Substitutions in a helical minibinder designed against CheY

The target was the chemotaxis response regulator CheY from Chitinophagaceae: MTGFSGRYVLLAEDDIDDQEFLIEALHELDPELNVHVADSGEKAIEYLSSVTVTSFPSLIILDYNLPKINGQQILSYLKNDERYDGVTKLVWSTSNAPHYVQCCLQEGAKAYLVKPTDLGGIKKVAATMLAYCSS

The starting design was a 90-residue minibinder: NPLRRRAVLFLRNIYKRVTDPEDRNVAYRVRVSVIQYFENAEKYRRAPPGSREGRKALREAIAALIKLIALAPELYRRLRARGISPSASQ

In silico complex, binder last:
């Protein structure tokens, strides 16, 4: 049993580069933030189905483009589990196509963020994500 | 792709070692451009010959390479100015 007592973020992201870019930026802004990574949609759902009420993540970040079980499908899973109604879900993706954005918002995403390609952009995305973690 | 991953890890290590904001920005942009190059080279390799998909992937791979040609020497110069060895790993 770990002595974990702080808030944490669940990151569902299969791309190790995207994981590393985002985690770097989050930790530069909040070095004590814990990030739990699920590197597939299957692992994300497995984790979320096993979490007890005392260990829910403060924020769920979903890559839209996960293979097999994508971010929208994970959102749909979470929408059917009332335990997660109070947990903020964000989607982040390389695409900003209006259909994808609209579908994710309809499935309960609080926001849809585009994966940036520069340092200023990733810092802004990370700051936005942390604002959803704050109380 | 082991070459992609090796290059990305090398550049991530550099990013962690540089503290100047402009040095960090250049290191970050080189890493992004490397990733863009490999992703689009793979898309090109997998695309049907002569397809629109393949032509787009090729253009994007070339664009990433052009960025690398501009940025990689700049990163090298900045590392040398700071006394940072580009071959070091941690």
């Amino acid at each position: 049993m770990t002595g974990f007592s702080g808030r944490y973020v669940l990151l569902a992201e299969d791309d190790i580069d995207d994981q590393e870019f985002l985690i770097e930026a989050l930790h530069e802004l909040d070095p004590e933030l814990n990030v739990h990574v699920a590197d597939s949609g299957e692992k994300a759902i497995e984790y979320l189905s096993s979490v007890t009420v005392t260990s829910f993540p403060s924020l769920i970040i979903l890559d839209y483009n996960l293979p097999k079980i994508n971010g929208q499908q994970i959102l749909s899973y979470l929408k059917n589990d009332e335990r997660y109604d109070g947990v903020t879900k964000l989607v982040w993706s390389t695409s900003n196509a209006p259909h994808y954005v609209q579908c994710c918002l309809q499935e309960g995403a609080k926001a849809y963020l585009v994966k940036p390609t520069d340092l200023g952009g990733i810092k802004k995305v990370a700051a936005t994500m942390l604002a959803y973690c704050s109380s | 792709n082991p070459l992609r991953r090796r290059a990305v890890l090398f550049l991530r290590n550099i990013y962690k070692r540089v503290t100047d904001p402009e040095d960090r920005n250049v290191a970050y942009r080189v890493r992004v451009s490397v990733i863009q190059y490999f992703e689009n080279a793979e898309k090109y390799r997998r695309a049907p010959p002569g397809s629109r998909e393949g032509r787009k992937a090729l253009r994007e791979a070339i664009a990433a390479l052009i960025k690398l040609i501009a940025l990689a020497p700049e990163l090298y110069r900045r590392l040398r100015a700071r006394g940072i060895s580009p071959s070091a790993s941690q």

The site on CheY combined an acidic stretch (Asp15, Asp17, Asp18, Glu20, Glu24 and Glu28) with a nonpolar patch (Phe21, Leu119 and Ile122) beside the loop carrying Thr117 and Asp118. The binder faced it with helices 1 and 2. All structures came from computation, and effects on binding were predicted from those structures rather than measured. Each variant was made from, and compared with, the working design, meaning the best obtained so far. Residues below belong to the binder unless assigned to the target, CheY.

1. The first variant combined Arg4→Lys and Leu9→Tyr in helix 1 with Arg31→Asp in helix 2. Arg4 had formed a salt bridge with CheY Asp17, Leu9 had no stable contact, and Arg31 had lain against CheY Phe21 while pairing with Glu24. The combination was predicted to be severely damaging, and the starting design was retained. No reliable binding arrangement emerged. Reversing the charge at position 31 probably turned attraction to the acidic surface into repulsion, although that substitution was not tested alone.

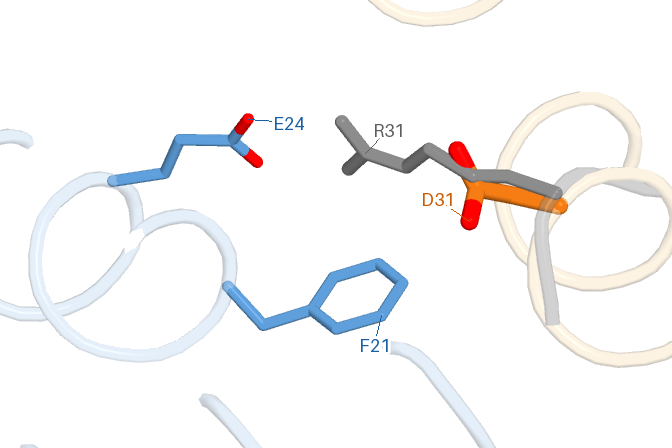
Arg31→Asp is shown near CheY Phe21 and Glu24, with the old side chain gray, the new one orange and target residues blue. The close-ups each come from a single predicted structure, whose polar contacts are dashed; the discussion ignores those that don't recur across predictions.

2. Leu9→Gly was paired with Ile35→Trp, which replaced a helix 2 residue resting on CheY Asp17 and Phe21. The predicted effect was damaging. Trp35 only grazed CheY Asp15, and the binder shifted: Arg4 and Arg5 lost their salt bridges to CheY Asp17, while Arg12, Tyr15 and Arg24 gained contacts. The bulky indole may have fitted poorly, or the flexible glycine may have weakened helix 1.

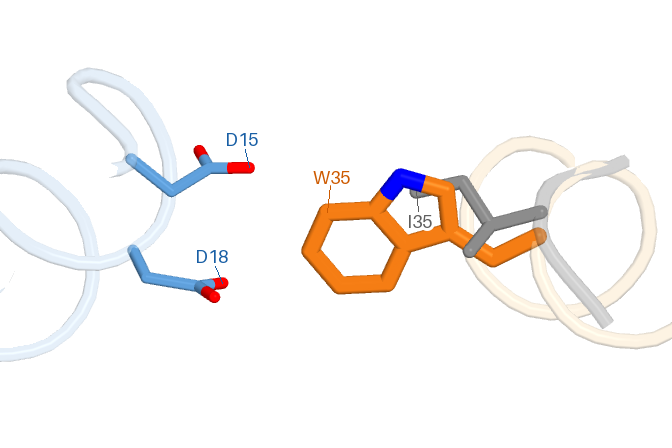
Ile35→Trp is shown with CheY Asp15 and Asp18.

3. Arg29→Met and Val32→Ala both altered helix 2, where Arg29 had lacked a stable partner and Val32 had touched CheY Phe21 and Thr117. This pair was predicted to be advantageous and was carried forward. Met29 lay against CheY Asp118, and Ala32 kept the contact with CheY Thr117. The binder moved, so that Arg12 took over from Arg4 and Arg5 at CheY Asp17, and Tyr15 reached CheY Phe21. A smaller side chain at 32 and a flexible, nonpolar one at 29 may together have seated the helix better against the target loop.

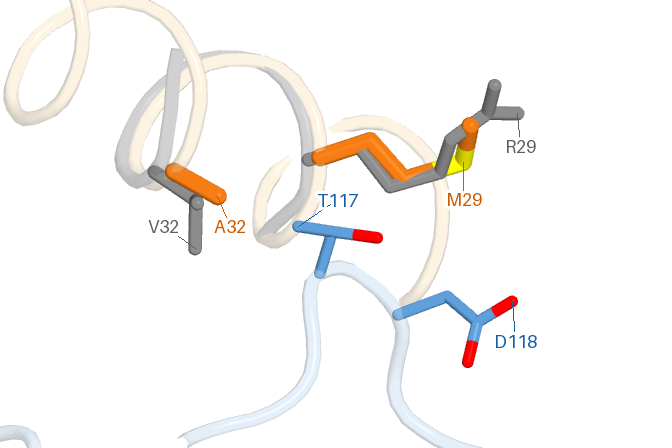
Val32→Ala and Arg29→Met appear beside CheY Thr117 and Asp118.

4. In helix 1, Val8→Ala accompanied Arg12→Gln. Val8 had brushed CheY Asp17, whereas Arg12 had rested on CheY Ile16 and Asp17 and formed salt bridges with Asp17 and Glu20. The substitutions were predicted to be strongly damaging. Ala8 made the same marginal contact, and Gln12 still touched CheY Asp17 and hydrogen-bonded to Glu20. A neutral amide was probably a poor replacement for a positive charge between these carboxylates.

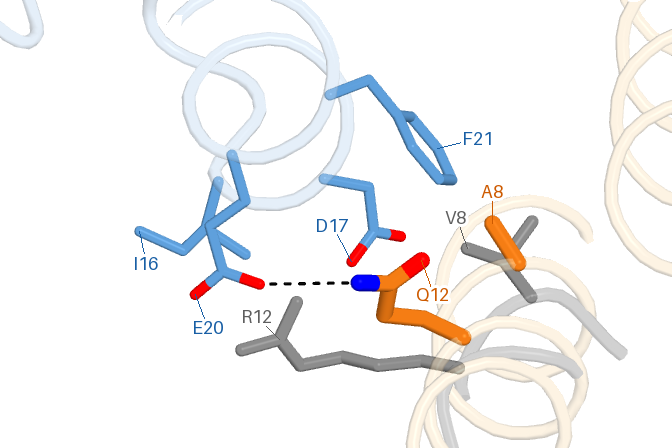
Arg12→Gln and Val8→Ala are shown with CheY Ile16, Asp17, Glu20 and Phe21.

5. This variant carried Val8→Ile, Arg24→Asn and Arg31→Lys. Val8 had been peripheral and Arg24 had paired with CheY Glu24. In the working design, Arg31 had bridged CheY Asp15, Asp17 and Asp18 while lying against Phe21. A severely damaging effect was predicted, and the binder could not be placed with confidence. Asparagine removed a charge, and lysine, though positive, may have been unable to engage several carboxylates as arginine's broad guanidinium group did.

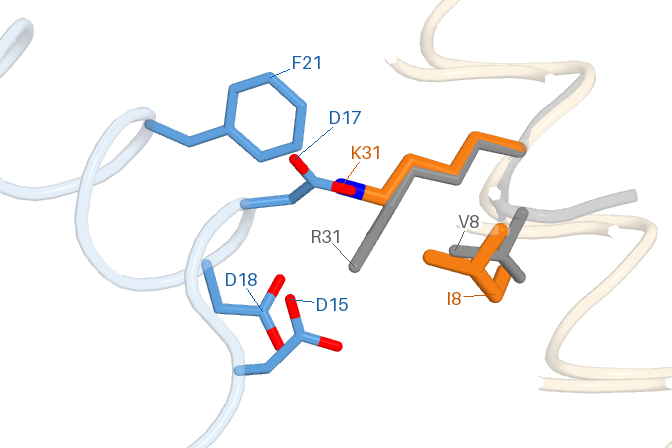
Arg31→Lys and Val8→Ile appear with CheY Asp15, Asp17, Asp18 and Phe21.

6. Asn25→Asp, Ala32→Val and Pro86→Ser were introduced together. Asn25 had touched CheY Leu119 and hydrogen-bonded to its backbone, Ala32 had met CheY Thr117, and Pro86, in a loop, had no regular partner. The set was predicted to be highly damaging, leaving no dependable model of the complex. Aspartate lacks asparagine's hydrogen-bond donor and would add negative charge near CheY Asp118. Restoring valine may also have undone part of the gain in variant 3.

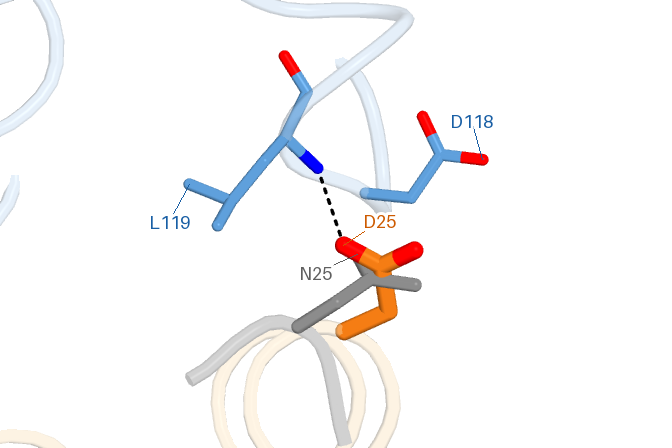
Asn25→Asp is shown beside CheY Asp118 and Leu119.

7. Arg24→Trp and Glu39→Gln replaced helix 2 residues that had formed, respectively, a salt bridge with CheY Glu24 and a hydrogen bond with CheY Thr94. Together they were predicted to be severely damaging. The new contacts were uncertain. Because glutamine can still hydrogen-bond, exchanging a charged arginine for a large neutral ring seemed the likelier cause.

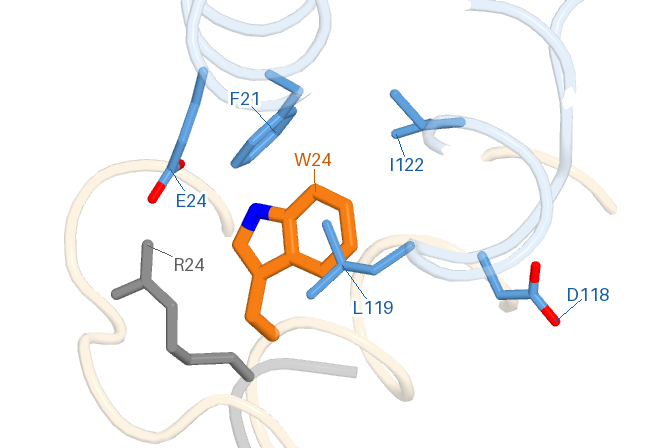
Arg24→Trp appears with CheY Phe21, Glu24, Asp118, Leu119 and Ile122.

8. Arg24→Lys, Met29→His and Arg31→Ser changed the residues that had contacted CheY Glu24, Asp118 and the aspartate cluster at 15, 17 and 18, respectively. The predicted effect was again strongly damaging, with no well-defined interface. Lysine preserved the charge at 24, but serine was short and neutral and probably could not replace Arg31 in the cluster. The contribution of His29 could not be separated.

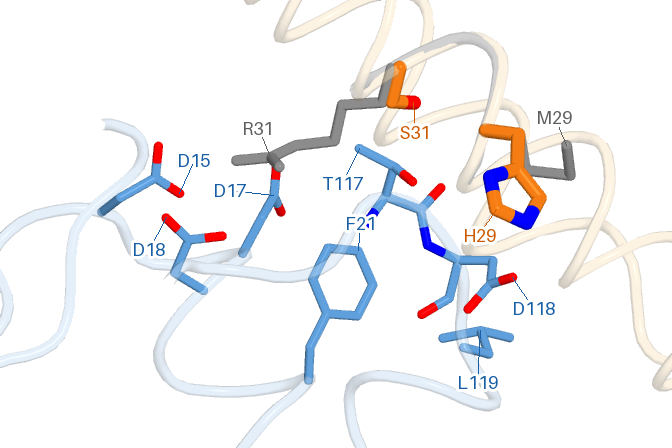
Arg31→Ser and Met29→His are shown with target residues including Asp15, Asp17, Asp18 and Asp118.

9. Tyr15→Trp and Tyr28→Thr altered the aromatic residues that had shared CheY Phe21. Tyr28 had also contacted CheY Thr117, Asp118, Leu119 and Ile122, and hydrogen-bonded to the backbone of Pro116. This pair was predicted to be highly damaging, and no trustworthy placement was found. Threonine was probably too small to fill the space between the target's nonpolar patch and its loop.

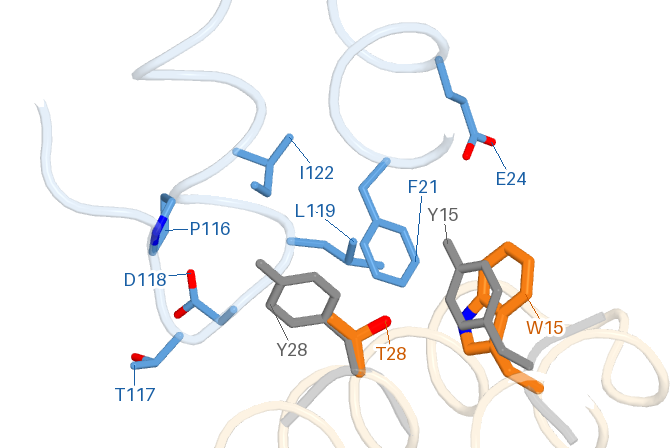
Tyr28→Thr and Tyr15→Trp appear with target residues including Phe21, Pro116, Leu119 and Ile122.

10. Val8→Ile, Ser33→Ala and Arg52→Pro lay in helices 1, 2 and 3, respectively. Val8 had lightly touched CheY Asp17, and the others had no persistent target contact. The combination was predicted to be advantageous and became the working design. Ile8 remained marginal, and neither Ala33 nor Pro52 engaged the target, so the contacts did not explain the gain. An effect on the binder's own fold was possible, since alanine favors helices more than serine does.

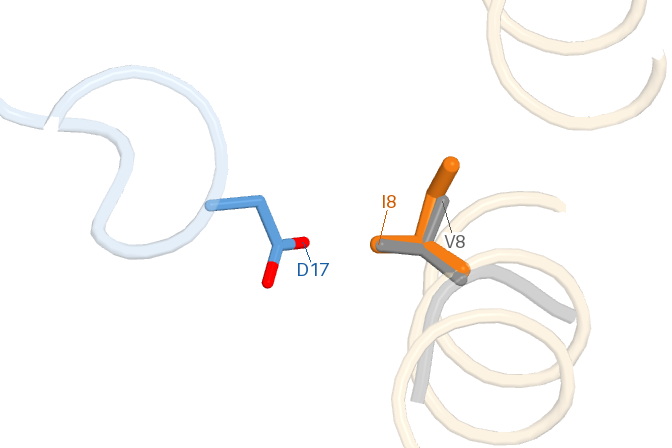
Val8→Ile is shown next to CheY Asp17.

11. Helix 1 received Arg12→Val, Tyr15→Trp and Lys16→Arg. The old residues had paired with CheY Asp17, rested on Phe21 and paired with Glu20, respectively. A strongly damaging effect was predicted. Arg16 preserved its salt bridge and Trp15 spread across CheY Glu20, Phe21 and Glu24, but Val12 touched CheY Asp17 without offering a countercharge. As in variant 4, losing the charge at 12 was a plausible cause, and the broader aromatic contact did not compensate.

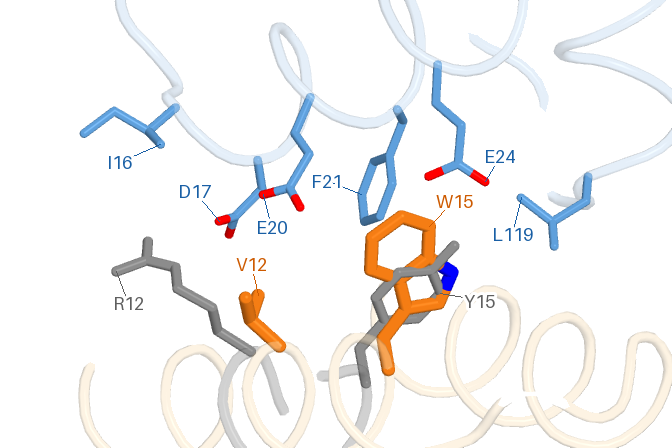
Tyr15→Trp and Arg12→Val appear with target residues including Asp17, Glu20, Phe21 and Glu24.

12. Arg12→Lys and Tyr28→Phe were both chemically conservative. Arg12 had paired with CheY Asp17, and Tyr28 had covered the nonpolar patch while hydrogen-bonding to the backbone of CheY Pro116. The pair was predicted to be severely damaging, and no contacts could be assigned reliably. Since both charge and ring were preserved, the result suggested that the tyrosine hydroxyl, the reach and shape of arginine, or both were important.

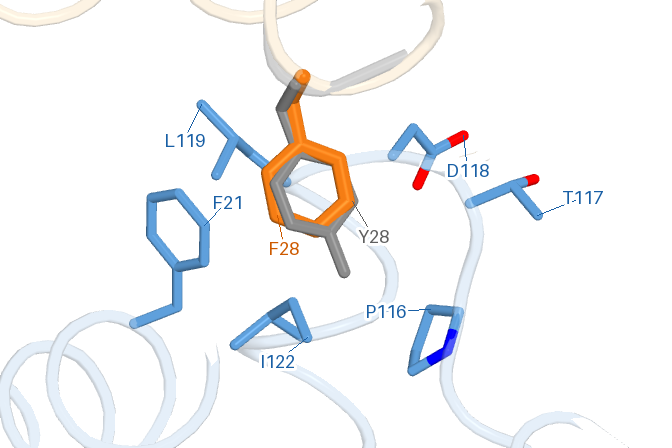
Tyr28→Phe is shown with CheY Phe21, Pro116 to Leu119, and Ile122.

13. Tyr15→Leu, Arg24→Asp and Asn25→Tyr replaced the partners of CheY Phe21, Glu24 and Leu119, respectively. These substitutions were predicted to be highly damaging. The binder's position was unresolved. Asp24 would probably have been repelled by the target glutamate, and a bulky tyrosine at 25 was unlikely to reproduce asparagine's hydrogen bond to the target backbone.

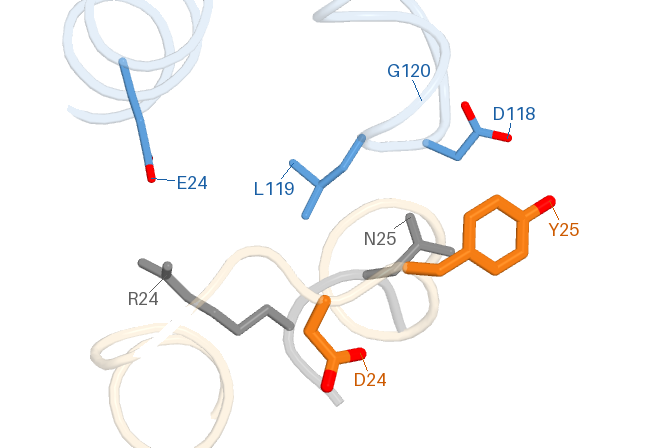
Asn25→Tyr and Arg24→Asp appear with CheY Glu24, Asp118, Leu119 and Gly120.

14. Tyr28→Pro was combined with Glu39→Gln. Tyr28 had spanned the nonpolar patch and adjacent loop, and Glu39 had touched and hydrogen-bonded to CheY Thr94. The prediction was of a severely damaging change, without a credible bound arrangement. Proline removed both ring and hydroxyl and, lacking a backbone amide hydrogen, may also have distorted helix 2.

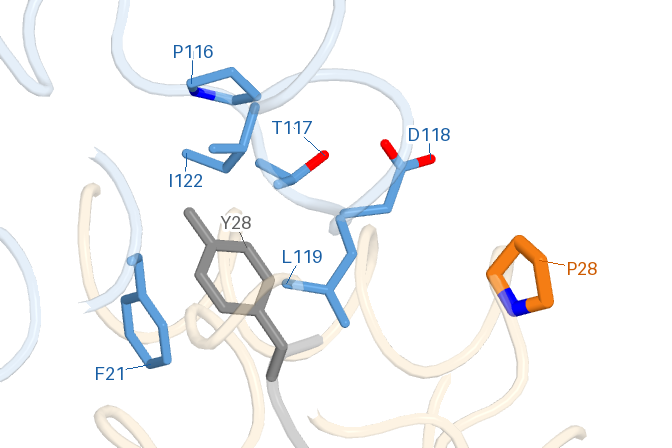
Tyr28→Pro is shown with CheY Phe21, Pro116 to Leu119, and Ile122.

15. Helix 2 received Arg24→Asn, Ala32→Thr and Ile35→His. Arg24 had paired with CheY Glu24, Ala32 had sat against CheY Thr117, and Ile35 had just reached CheY Thr94. The set was predicted to be strongly damaging and gave no reliable interface. Loss of the charge at 24 may have been compounded by crowding at 32, where threonine is branched like the original valine.

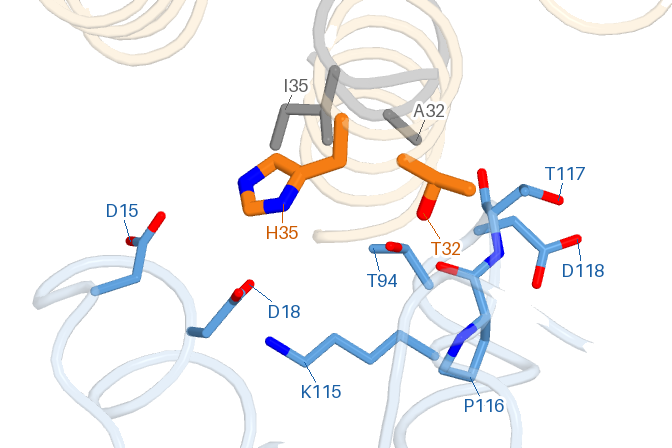
Ile35→His and Ala32→Thr appear with target residues including Asp15, Asp18, Thr94 and Thr117.

16. Arg12→Pro replaced the salt-bridge partner of CheY Asp17, and Lys67→Arg changed a helix 3 residue with no lasting target contact. A highly damaging effect was predicted. Neither new residue engaged the target, although Tyr15 gained a contact with CheY Asp17. The lost salt bridge was the likely cause, perhaps together with disruption of helix 1 by proline.

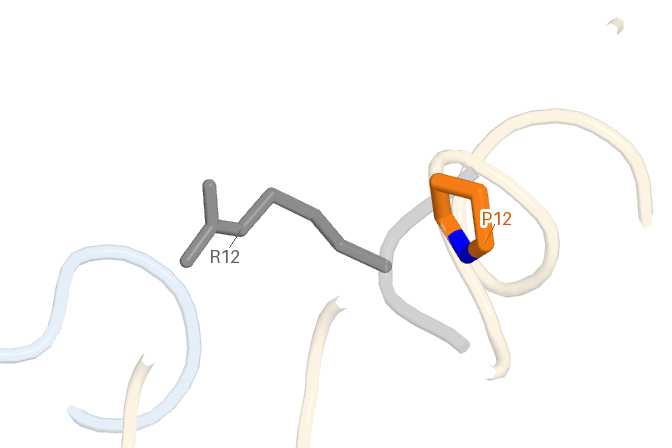
Arg12→Pro is shown with no target residue near enough to be drawn.

17. Arg31→Gly and Glu39→Ile were made together. Arg31 had engaged CheY's aspartate cluster and Phe21, and Glu39 had hydrogen-bonded to CheY Thr94. The pair was predicted to be severely damaging, and the mode of binding was left uncertain. Neither replacement could supply those polar side-chain interactions, and glycine may have loosened helix 2 as well.

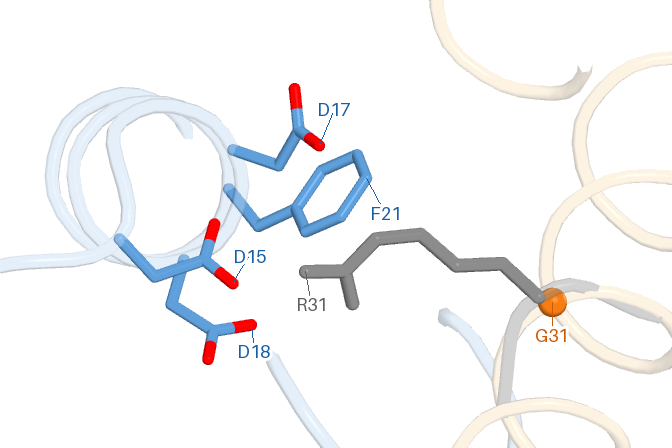
Arg31→Gly appears with CheY Asp15, Asp17, Asp18 and Phe21.

18. Tyr28→Asn, at the nonpolar patch and target loop, was paired with Lys67→Ala, outside the interface. The predicted effect was strongly damaging, and the binder had no clear placement. Asparagine can hydrogen-bond, but it probably lacked both the reach to CheY Pro116 and the surface to cover CheY Phe21, Leu119 and Ile122.

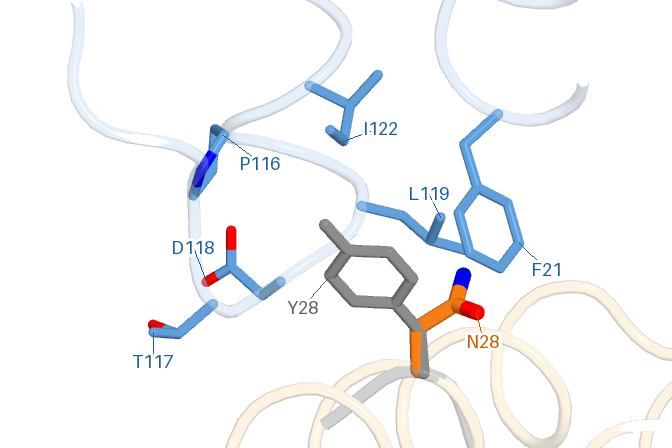
Tyr28→Asn is shown with CheY Phe21, Pro116 to Leu119, and Ile122.

19. Ile8→Lys changed a helix 1 residue that had only skimmed CheY Asp17, and Tyr76→Leu changed a helix 3 residue with no stable target partner. The substitutions were predicted to be advantageous, and both were kept. Lys8 formed a salt bridge with CheY Asp15, while Leu76 stayed out of the interface. The added charge pairing was the more direct explanation, although a contribution from Leu76 could not be excluded.

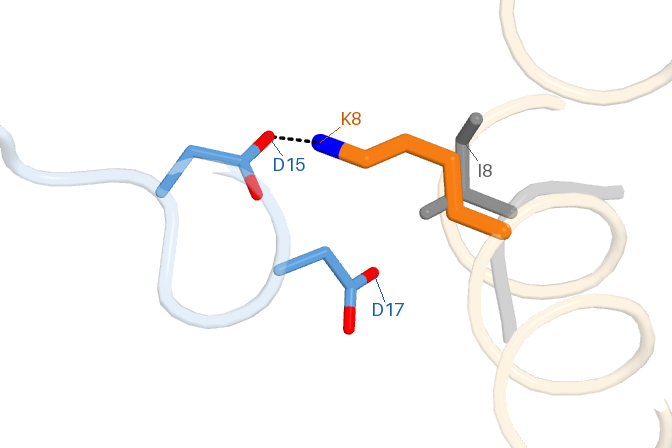
Ile8→Lys appears beside CheY Asp15 and Asp17.

Variant 19 was the best design overall. It carried Val8→Lys (by way of isoleucine), Arg29→Met, Val32→Ala, Ser33→Ala, Arg52→Pro and Tyr76→Leu. Together these were predicted to be highly advantageous relative to the start, and the interface was modelled with confidence.

Its sequence was: NPLRRRAKLFLRNIYKRVTDPEDRNVAYMVRAAVIQYFENAEKYRRAPPGSPEGRKALREAIAALIKLIALAPELLRRLRARGISPSASQ

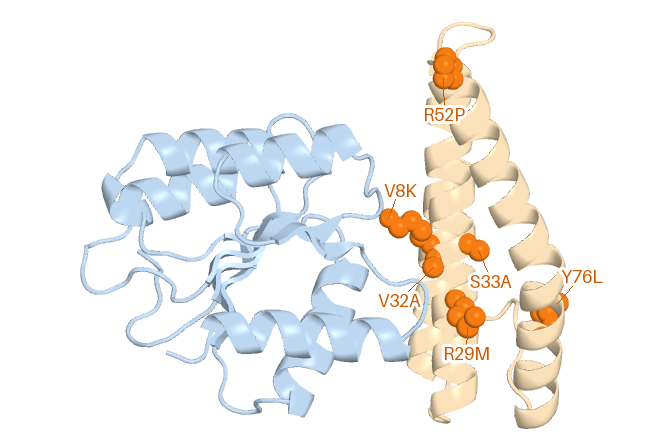
The final complex is shown with CheY pale blue, the binder pale orange and side chains differing from the start as orange spheres.

Overall, the predictions favored positive side chains along CheY's acidic stretch. Arg31 engaged CheY Asp15, Asp17 and Asp18, and Arg12 bridged CheY Asp17 and Glu20. Around them, Lys8, Lys16 and Arg24 paired with CheY Asp15, Glu20 and Glu24, respectively. At the nonpolar patch, the predictions favored tyrosine at 28, with its ring against CheY Phe21, Leu119 and Ile122 and a hydrogen bond to the Pro116 backbone, while Tyr15 added further cover. Along the neighboring target surface, the preferred design placed a neutral amide at 25 against CheY Leu119, methionine at 29 against CheY Asp118, a small side chain at 32 against CheY Thr117 and a hydrogen-bond acceptor at 39 beside CheY Thr94.

The predictions disfavored new acidic residues facing the target's carboxylates, bulky rings at 24, 25 or 35, and proline or glycine in the contacting helices. Every variant that replaced Arg12, Arg24, Tyr28 or Arg31 was predicted to be strongly damaging, even with lysine or phenylalanine as the replacement. Because substitutions always came in groups, the importance of each position remained an inference, but the pattern favored keeping those arginines and that tyrosine while adding complementary charge at the edge of the site.